Designing a minibinder against Paracoccus heme oxygenase

The binder covers a largely helical surface of the biliverdin-producing heme oxygenase from Paracoccus, where nonpolar and charged side chains line a pocket and its surroundings. The binder has 74 residues, forming three helices and a tail. All structures and outcomes here come from computation, not from measurement.

Target sequence: MTQITPLAPPQAALDRSAMLRQETRTAHKGVDDAIMESGALDSPQNYMCFVRFQHQLMLDLEPLYRRADLQQIIPDLPQRSRLAAVESDAAYLEIDLPESYANSLDLSGISIPEALGWLYVSEGSNLGAAFLAKAVLAHEMTGDAGAAHLAAPPVGRAAHWRGFTTALNAVKQSTDEERSTIDGARNAFAHVRVLIGTHLPG

Starting binder: MTISEALMAEIGESLMARGVYNPELDPAENARRLNAYQAEAERTGDDELWAHVRFLKRELGIPSDDDDSGSLLF

A model of the two together, with the target as the first chain:
Amino acid sequence: MTQITPLAPPQAALDRSAMLRQETRTAHKGVDDAIMESGALDSPQNYMCFVRFQHQLMLDLEPLYRRADLQQIIPDLPQRSRLAAVESDAAYLEIDLPESYANSLDLSGISIPEALGWLYVSEGSNLGAAFLAKAVLAHEMTGDAGAAHLAAPPVGRAAHWRGFTTALNAVKQSTDEERSTIDGARNAFAHVRVLIGTHLPG
Amino acid sequence: MTISEALMAEIGESLMARGVYNPELDPAENARRLNAYQAEAERTGDDELWAHVRFLKRELGIPSDDDDSGSLLF
């Protein structure tokens, strides 16, 4: 009979990034399953669909990367945008990209707490890009050849992510603002599911 | 075999050959070792090792101190 569980570190200070992970686990798994079931990695043609999906997502997110108030929170935010990289990938693959999409979202005016939730999802996808980059090598896609938007940042993916989460976790927020951040991340995953349905095979 | 299954096998075999992962060890010991190698890869800037260990941990169901996405693909 041991009821002594080692005292966990004071988890009352769950970092915001850890709380967001906990509160979005199911939505996140749903996105991963949908991408895998789509066959996006199975052929170069399917990968082109994936590039269209990523382009719309990055285009919808770009106003957040351009906002001066968010840049005060995350100083390197403009450099974190992958829109130019995915446009370069589309050009390499000879994909016609529209200037806008019929089901685009206007995120430019959302609150800072909600925007942090959207950015959590966007920045977190850089971690999955390591797997995707390895997978698309089978189709001879590389950082110079169709997969620049999946390439590791110069400092490495881990340091890049920790720079983001350090800034994210440093923001002081009320309880209502934390709820808005959770809602933002959930809304972001829901939008990703819409874009998967719009662009990916199947 | 799917592409995901083939890639998983290749990553797993590469990490076994490097001595990073040993399926003969009990799961808690493998989790401890993989966590340690991920932290070392982060410290040294070894992005490939970091990514491959993170990938294997996800496939094995091993939580990570810094794995906030739990994501394989997104």

Each mutant is made from the working design, meaning the best binder so far, and mutated residues are always the binder's.

Problem: In helix 3, Phe55 rests against target Phe131, and in the tail, Ser71 hydrogen-bonds to target His28. Do Phe55 to Leu and Ser71 to Thr together raise predicted affinity?

Solution: No, predicted affinity is about the same, and the starting design stays. Leu55 still meets target Phe131, while Thr71 only grazes target His28 and its neighbours. Another nonpolar side chain can apparently stand in for the ring at position 55.

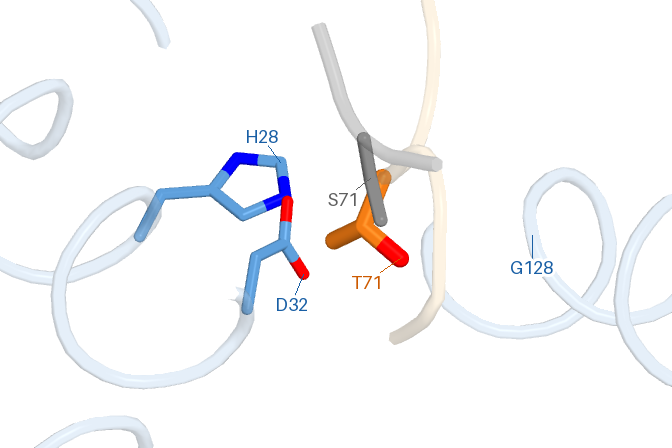
Ser71 to Thr near target His28, Asp32 and Gly128, with the old side chain gray, the new one orange and target residues blue. Dashes in these pictures mark polar contacts in a single prediction; the text goes by what most predictions agree on, which may be fewer bonds.

Problem: Glu42 in helix 2 touches target Ala158 and forms a salt bridge with target Arg162, while Asp66 in the tail brushes target Trp161. How do Glu42 to Lys and Asp66 to Lys affect recognition?

Solution: Predicted recognition suffers greatly, and the mutant is dropped. It has no reliable modelled position on the target. Replacing acids with bases near target Arg162 plausibly turns attraction into repulsion, though the share of each mutation is unknown.

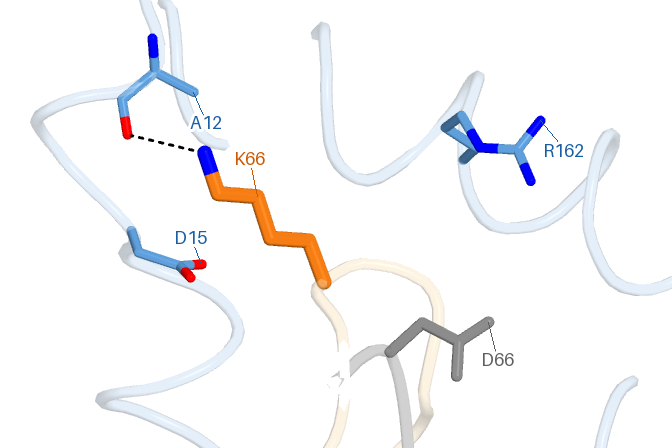
Asp66 to Lys, with target Ala12, Asp15 and Arg162.

Problem: Leu72 in the tail touches target Phe131, and its backbone hydrogen-bonds to target Asp32. Would the Leu72 to Phe mutant be expected to bind less well than the working design?

Solution: No, it is predicted to bind about as well, and Leu72 stays. The ring lies against target His28, Tyr120, Val121, Gly124, Ser125 and Phe189. The old contacts disappear, as does the bond from binder Ser71 to target His28, so gains and losses may cancel.

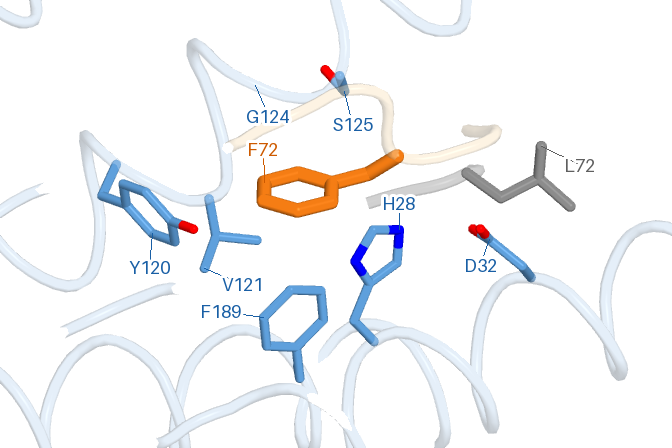
Leu72 to Phe, with the old binder superposed on the new pose, among target His28, Tyr120, Val121 and Phe189.

Problem: Gly70 in the tail skims target Arg21 and His28, and Leu72 contacts target Asp32 and Phe131. Do Gly70 to Asp and Leu72 to Lys bring a predicted gain in affinity?

Solution: Yes, predicted affinity improves greatly, and this becomes the working design. Asp70 forms salt bridges with target Arg21 and Arg25 and rests against target His28. Lys72 keeps the backbone bond to target Asp32. Pairing an acid with the arginines is a likely explanation, but this mutant cannot separate the two changes.

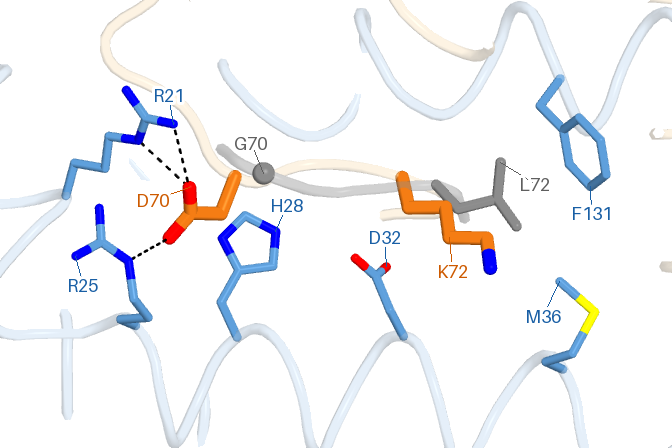
Gly70 to Asp and Leu72 to Lys, with target Arg21, Arg25, His28, Asp32 and Phe131.

Problem: Ser64, early in the tail, has no lasting contact with the target. Could you help me understand what Ser64 to Ile does to recognition?

Solution: Modelled recognition suffers, so serine stays. Ile64 leans on target Arg21, and the backbone of binder Asp67 switches its bond from target Arg21 to target Trp161. A branched, oily residue may disturb the way this polar stretch lies.

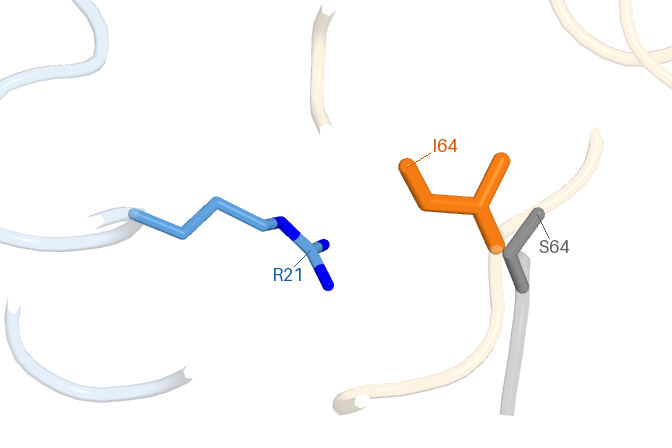
Ser64 to Ile beside target Arg21.

Problem: In helix 3, Arg54 lies against target Leu127 and Phe55 against target Phe131. Would a mutant with Arg54 to Asn and Phe55 to Arg be predicted to bind less well?

Solution: Yes, computed binding is far weaker, and neither mutation is kept. No dependable bound arrangement emerges. Asparagine may be too short to reach target Leu127, and arginine brings charge to a nonpolar contact, so either could be responsible.

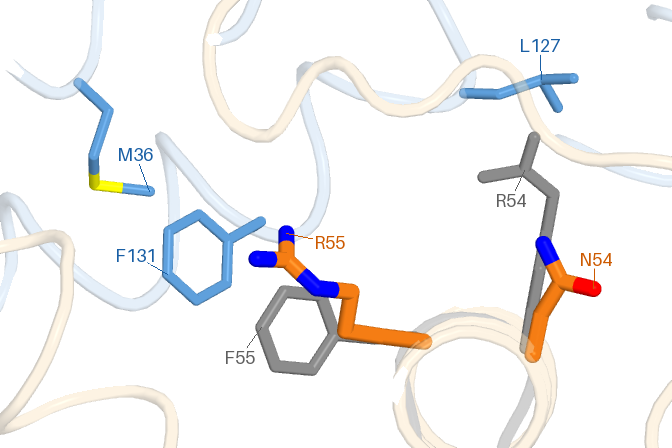
Arg54 to Asn and Phe55 to Arg, superposed on the working design's pose, with target Met36, Leu127 and Phe131.

Problem: Ile11 in helix 1 also touches target Phe131. Is Ile11 to Lys predicted to be a gain-of-affinity mutation?

Solution: No, predicted affinity falls sharply, and Ile11 remains. The mutant cannot be placed on the target with confidence. Lysine probably fits poorly because covering the target's aromatic ring would take its charge away from water.

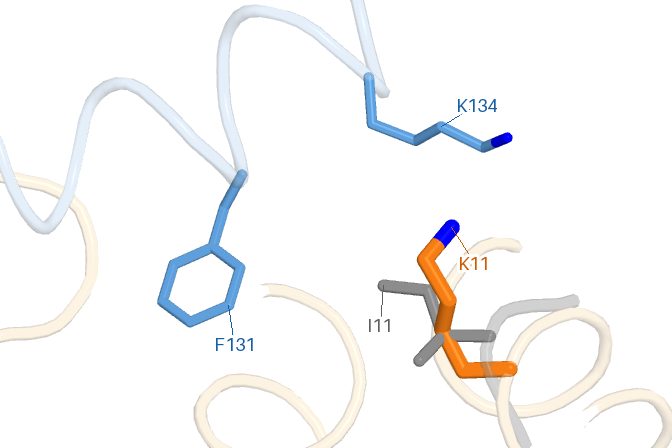
Ile11 to Lys, with target Phe131 and Lys134.

Problem: Leu7 in helix 1 touches target Phe131, Lys134 and Ala135. Asp68 in the tail touches target Ala18 and hydrogen-bonds to target Ser17 and, through its backbone, target Tyr120. What do Leu7 to Met and Asp68 to Tyr do to recognition?

Solution: Recognition is predicted to suffer, and the pair is set aside. Met7 retains only target Phe131. Tyr68 moves to target Leu127, Ala158 and Trp161, hydrogen-bonding to target Arg162 and, by its backbone, target Arg21. These new contacts seem not to repay those lost.

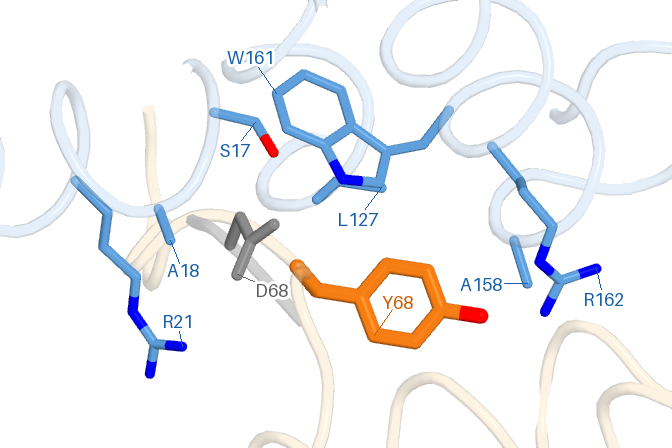
Asp68 to Tyr, with target Ser17, Ala18, Arg21, Leu127, Trp161 and Arg162.

Problem: Glu42 in helix 2 pairs with target Arg162, and the backbone of Asp67 in the tail bonds to target Arg21. Would Glu42 to Pro with Asp67 to Glu weaken predicted binding?

Solution: Yes, the mutant is expected to bind far less well and is discarded. Its placement is uncertain. Proline removes the charge needed for the salt bridge and tends to break helices, making it a suspect, although Glu67 may contribute.

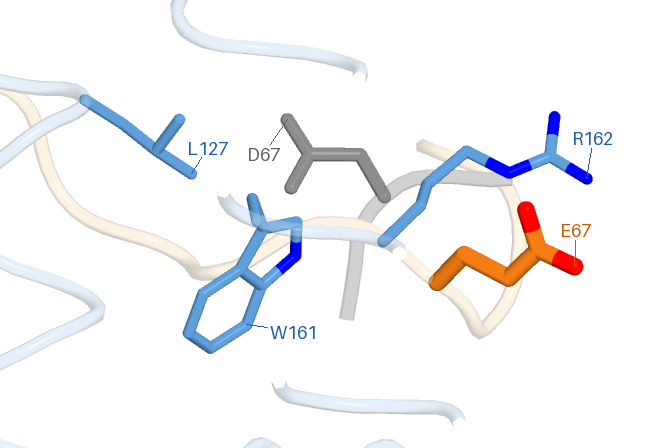
Asp67 to Glu, with target Leu127, Trp161 and Arg162.

Problem: Asp47 in helix 3 touches target Ala152 and Gly156 and engages target Arg157 through a salt bridge and a bond to its backbone. Leu73 in the tail contacts target Asp32, Ile35, Met36, Phe131 and Leu132. Do Asp47 to Glu and Leu73 to Ile increase modelled affinity?

Solution: No, modelled affinity drops, and the working design stands. Ile73 keeps leucine's partners. Glu47 still bonds to the backbone of target Arg157 but loses the salt bridge, which tentatively points to position 47.

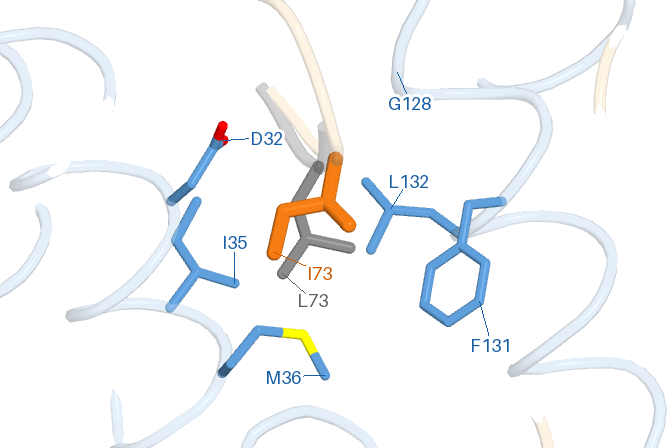
Leu73 to Ile among target Asp32, Ile35, Met36, Phe131 and Leu132.

Problem: Ser4, near the start of helix 1, touches target Met36. I wonder, how does Ser4 to Leu affect recognition?

Solution: Predicted recognition improves, and Leu4 joins the working design. It reaches target Leu41 and Phe131 as well as Met36, and some backbone bonds in the binder's tail rearrange. The larger side chain probably covers this nonpolar patch better than a small, polar serine can.

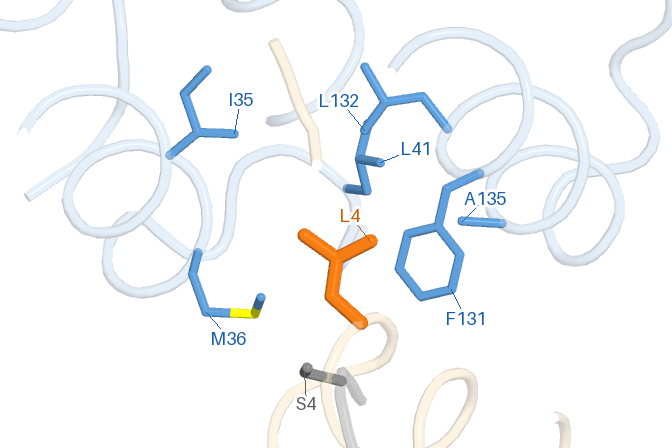
Ser4 to Leu, with target Met36, Leu41, Phe131 and their neighbours.

Problem: In helix 3, Asp47 engages target Arg157, and Ala51 only just reaches target Ala130. Would Asp47 to Glu with Ala51 to Asn be expected to bind less well than the working design?

Solution: Yes, predicted binding is much weaker, and the mutant is dropped. Glu47 keeps the salt bridge here and touches target Gly156, while Asn51 settles against target Ala130. Binder Glu48 loses its salt bridge to target Lys134, but the contacts do not clearly explain so large a decline.

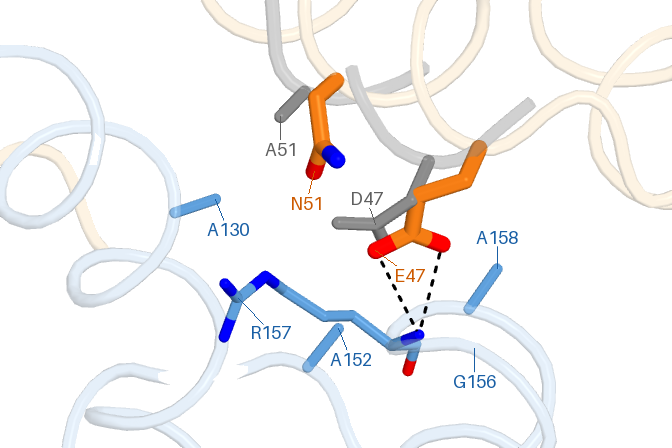
Asp47 to Glu and Ala51 to Asn, with target Ala130, Gly156 and Arg157.

Problem: Asp47 holds both the backbone and the charged end of target Arg157. Is Asp47 to Glu alone a predicted gain-of-affinity mutation?

Solution: No, it reduces predicted affinity, so aspartate stays. Glu47 touches target Gly156 and keeps the hydrogen bond, but not the salt bridge. Glutamate mutants fare worse with or without that bridge, suggesting that the extra length itself fits poorly.

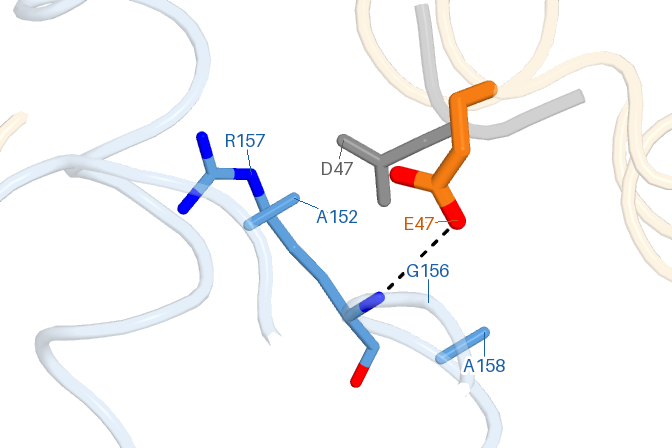
Asp47 to Glu, with target Ala152, Gly156, Arg157 and Ala158.

Problem: Asp70 in the tail pairs with target Arg21 and Arg25 and touches target His28. Could you explain the effect of Asp70 to Ser on recognition?

Solution: Computed recognition suffers severely, and Asp70 is retained. The model finds no convincing placement for the mutant. Serine can hydrogen-bond but has no charge, so this single change supports the idea that the salt bridges anchor the tail.

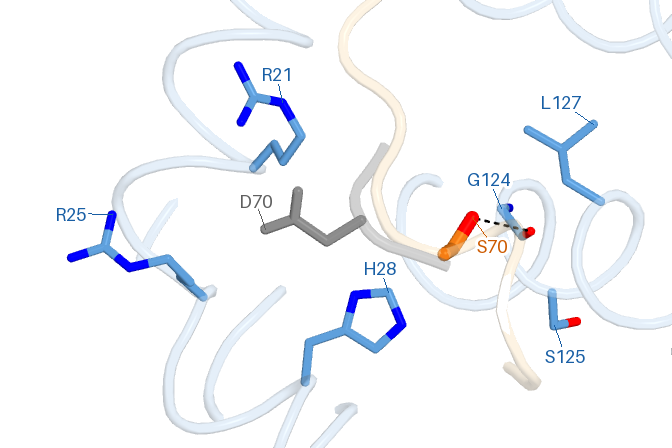
Asp70 to Ser, with target Arg21, Arg25 and His28.

Problem: Met8 in helix 1 lies against target Met36 and Phe131, and Ala51 in helix 3 grazes target Ala130. Would Met8 to Phe with Ala51 to Asn be predicted to bind less well?

Solution: No, it is predicted to bind better and becomes the working design. Phe8 keeps methionine's partners, Asn51 meets target Ala130, and binder Thr2 and Leu4 gain contacts with target Asp42 and Ala135, respectively. The rigid ring may fill the patch more snugly. Asn51 seems unhelpful alongside Glu47, which hints that Phe8 matters more, but neither of the present mutations is tested alone.

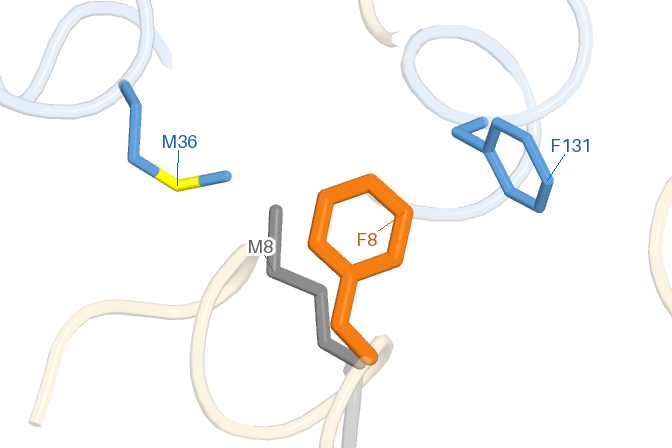
Met8 to Phe beside target Met36 and Phe131.

Problem: Phe55 in helix 3 still rests against target Phe131. Does Phe55 to Asp raise predicted affinity?

Solution: No, predicted affinity falls greatly, and Phe55 stays. Asp55 still touches the target ring, but other contacts go, including the salt bridge from binder Glu48 to target Lys134. Since the leucine mutant is tolerated and the arginine and aspartate mutants are not, this position probably needs a nonpolar side chain.

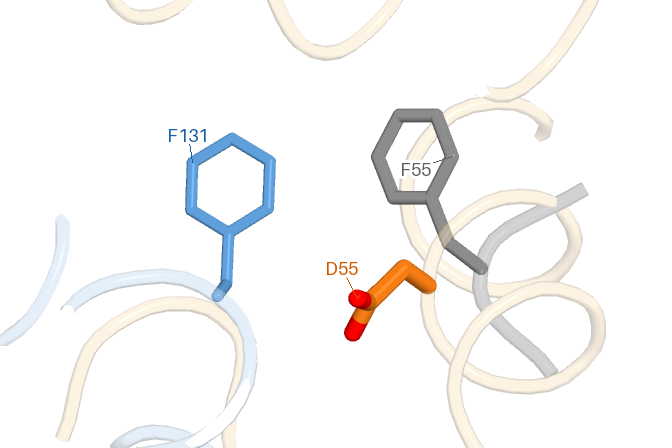
Phe55 to Asp beside target Phe131.

The best design overall carries Ser4 to Leu, Met8 to Phe, Ala51 to Asn, Gly70 to Asp and Leu72 to Lys. It is predicted to bind far better than the starting binder, and its interface is modelled with confidence.

Final binder: MTILEALFAEIGESLMARGVYNPELDPAENARRLNAYQAEAERTGDDELWNHVRFLKRELGIPSDDDDSDSKLF

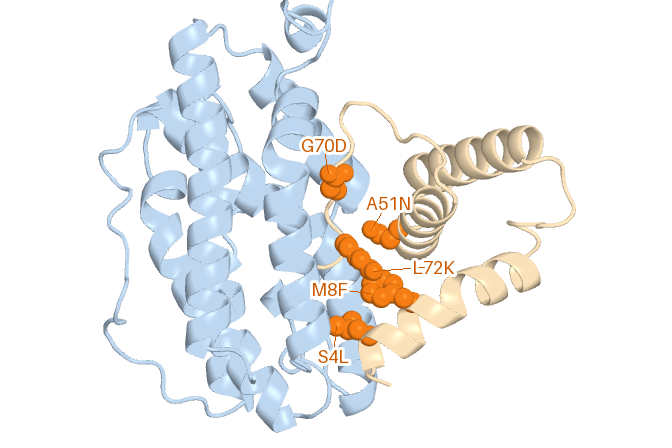
The final complex, with the target pale blue, the binder pale orange and side chains that differ from the start as orange spheres.

The predictions favor a binder that covers the patch around target Met36 and Phe131 with nonpolar side chains, here Leu4, Leu7, Phe8, Ile11 and Phe55. In the tail, Leu73 adjoins that patch, and Phe74 sits among target Val31, Ile35, Phe53, Leu57 and Val192, although position 74 is never varied.

They also favor acids facing the target's arginines: binder Asp70 for Arg21 and Arg25, the short binder Asp47 for Arg157, and probably binder Glu42 for Arg162. Asn51 and Lys72 are carried forward without proof of their own value. The predictions argue against charge at binder positions 11 and 55, a longer acid at 47, isoleucine at 64 and loss of the acid at 70. Extra contacts alone are a poor guide, and the favored designs match each side chain's charge and size to the surface it faces.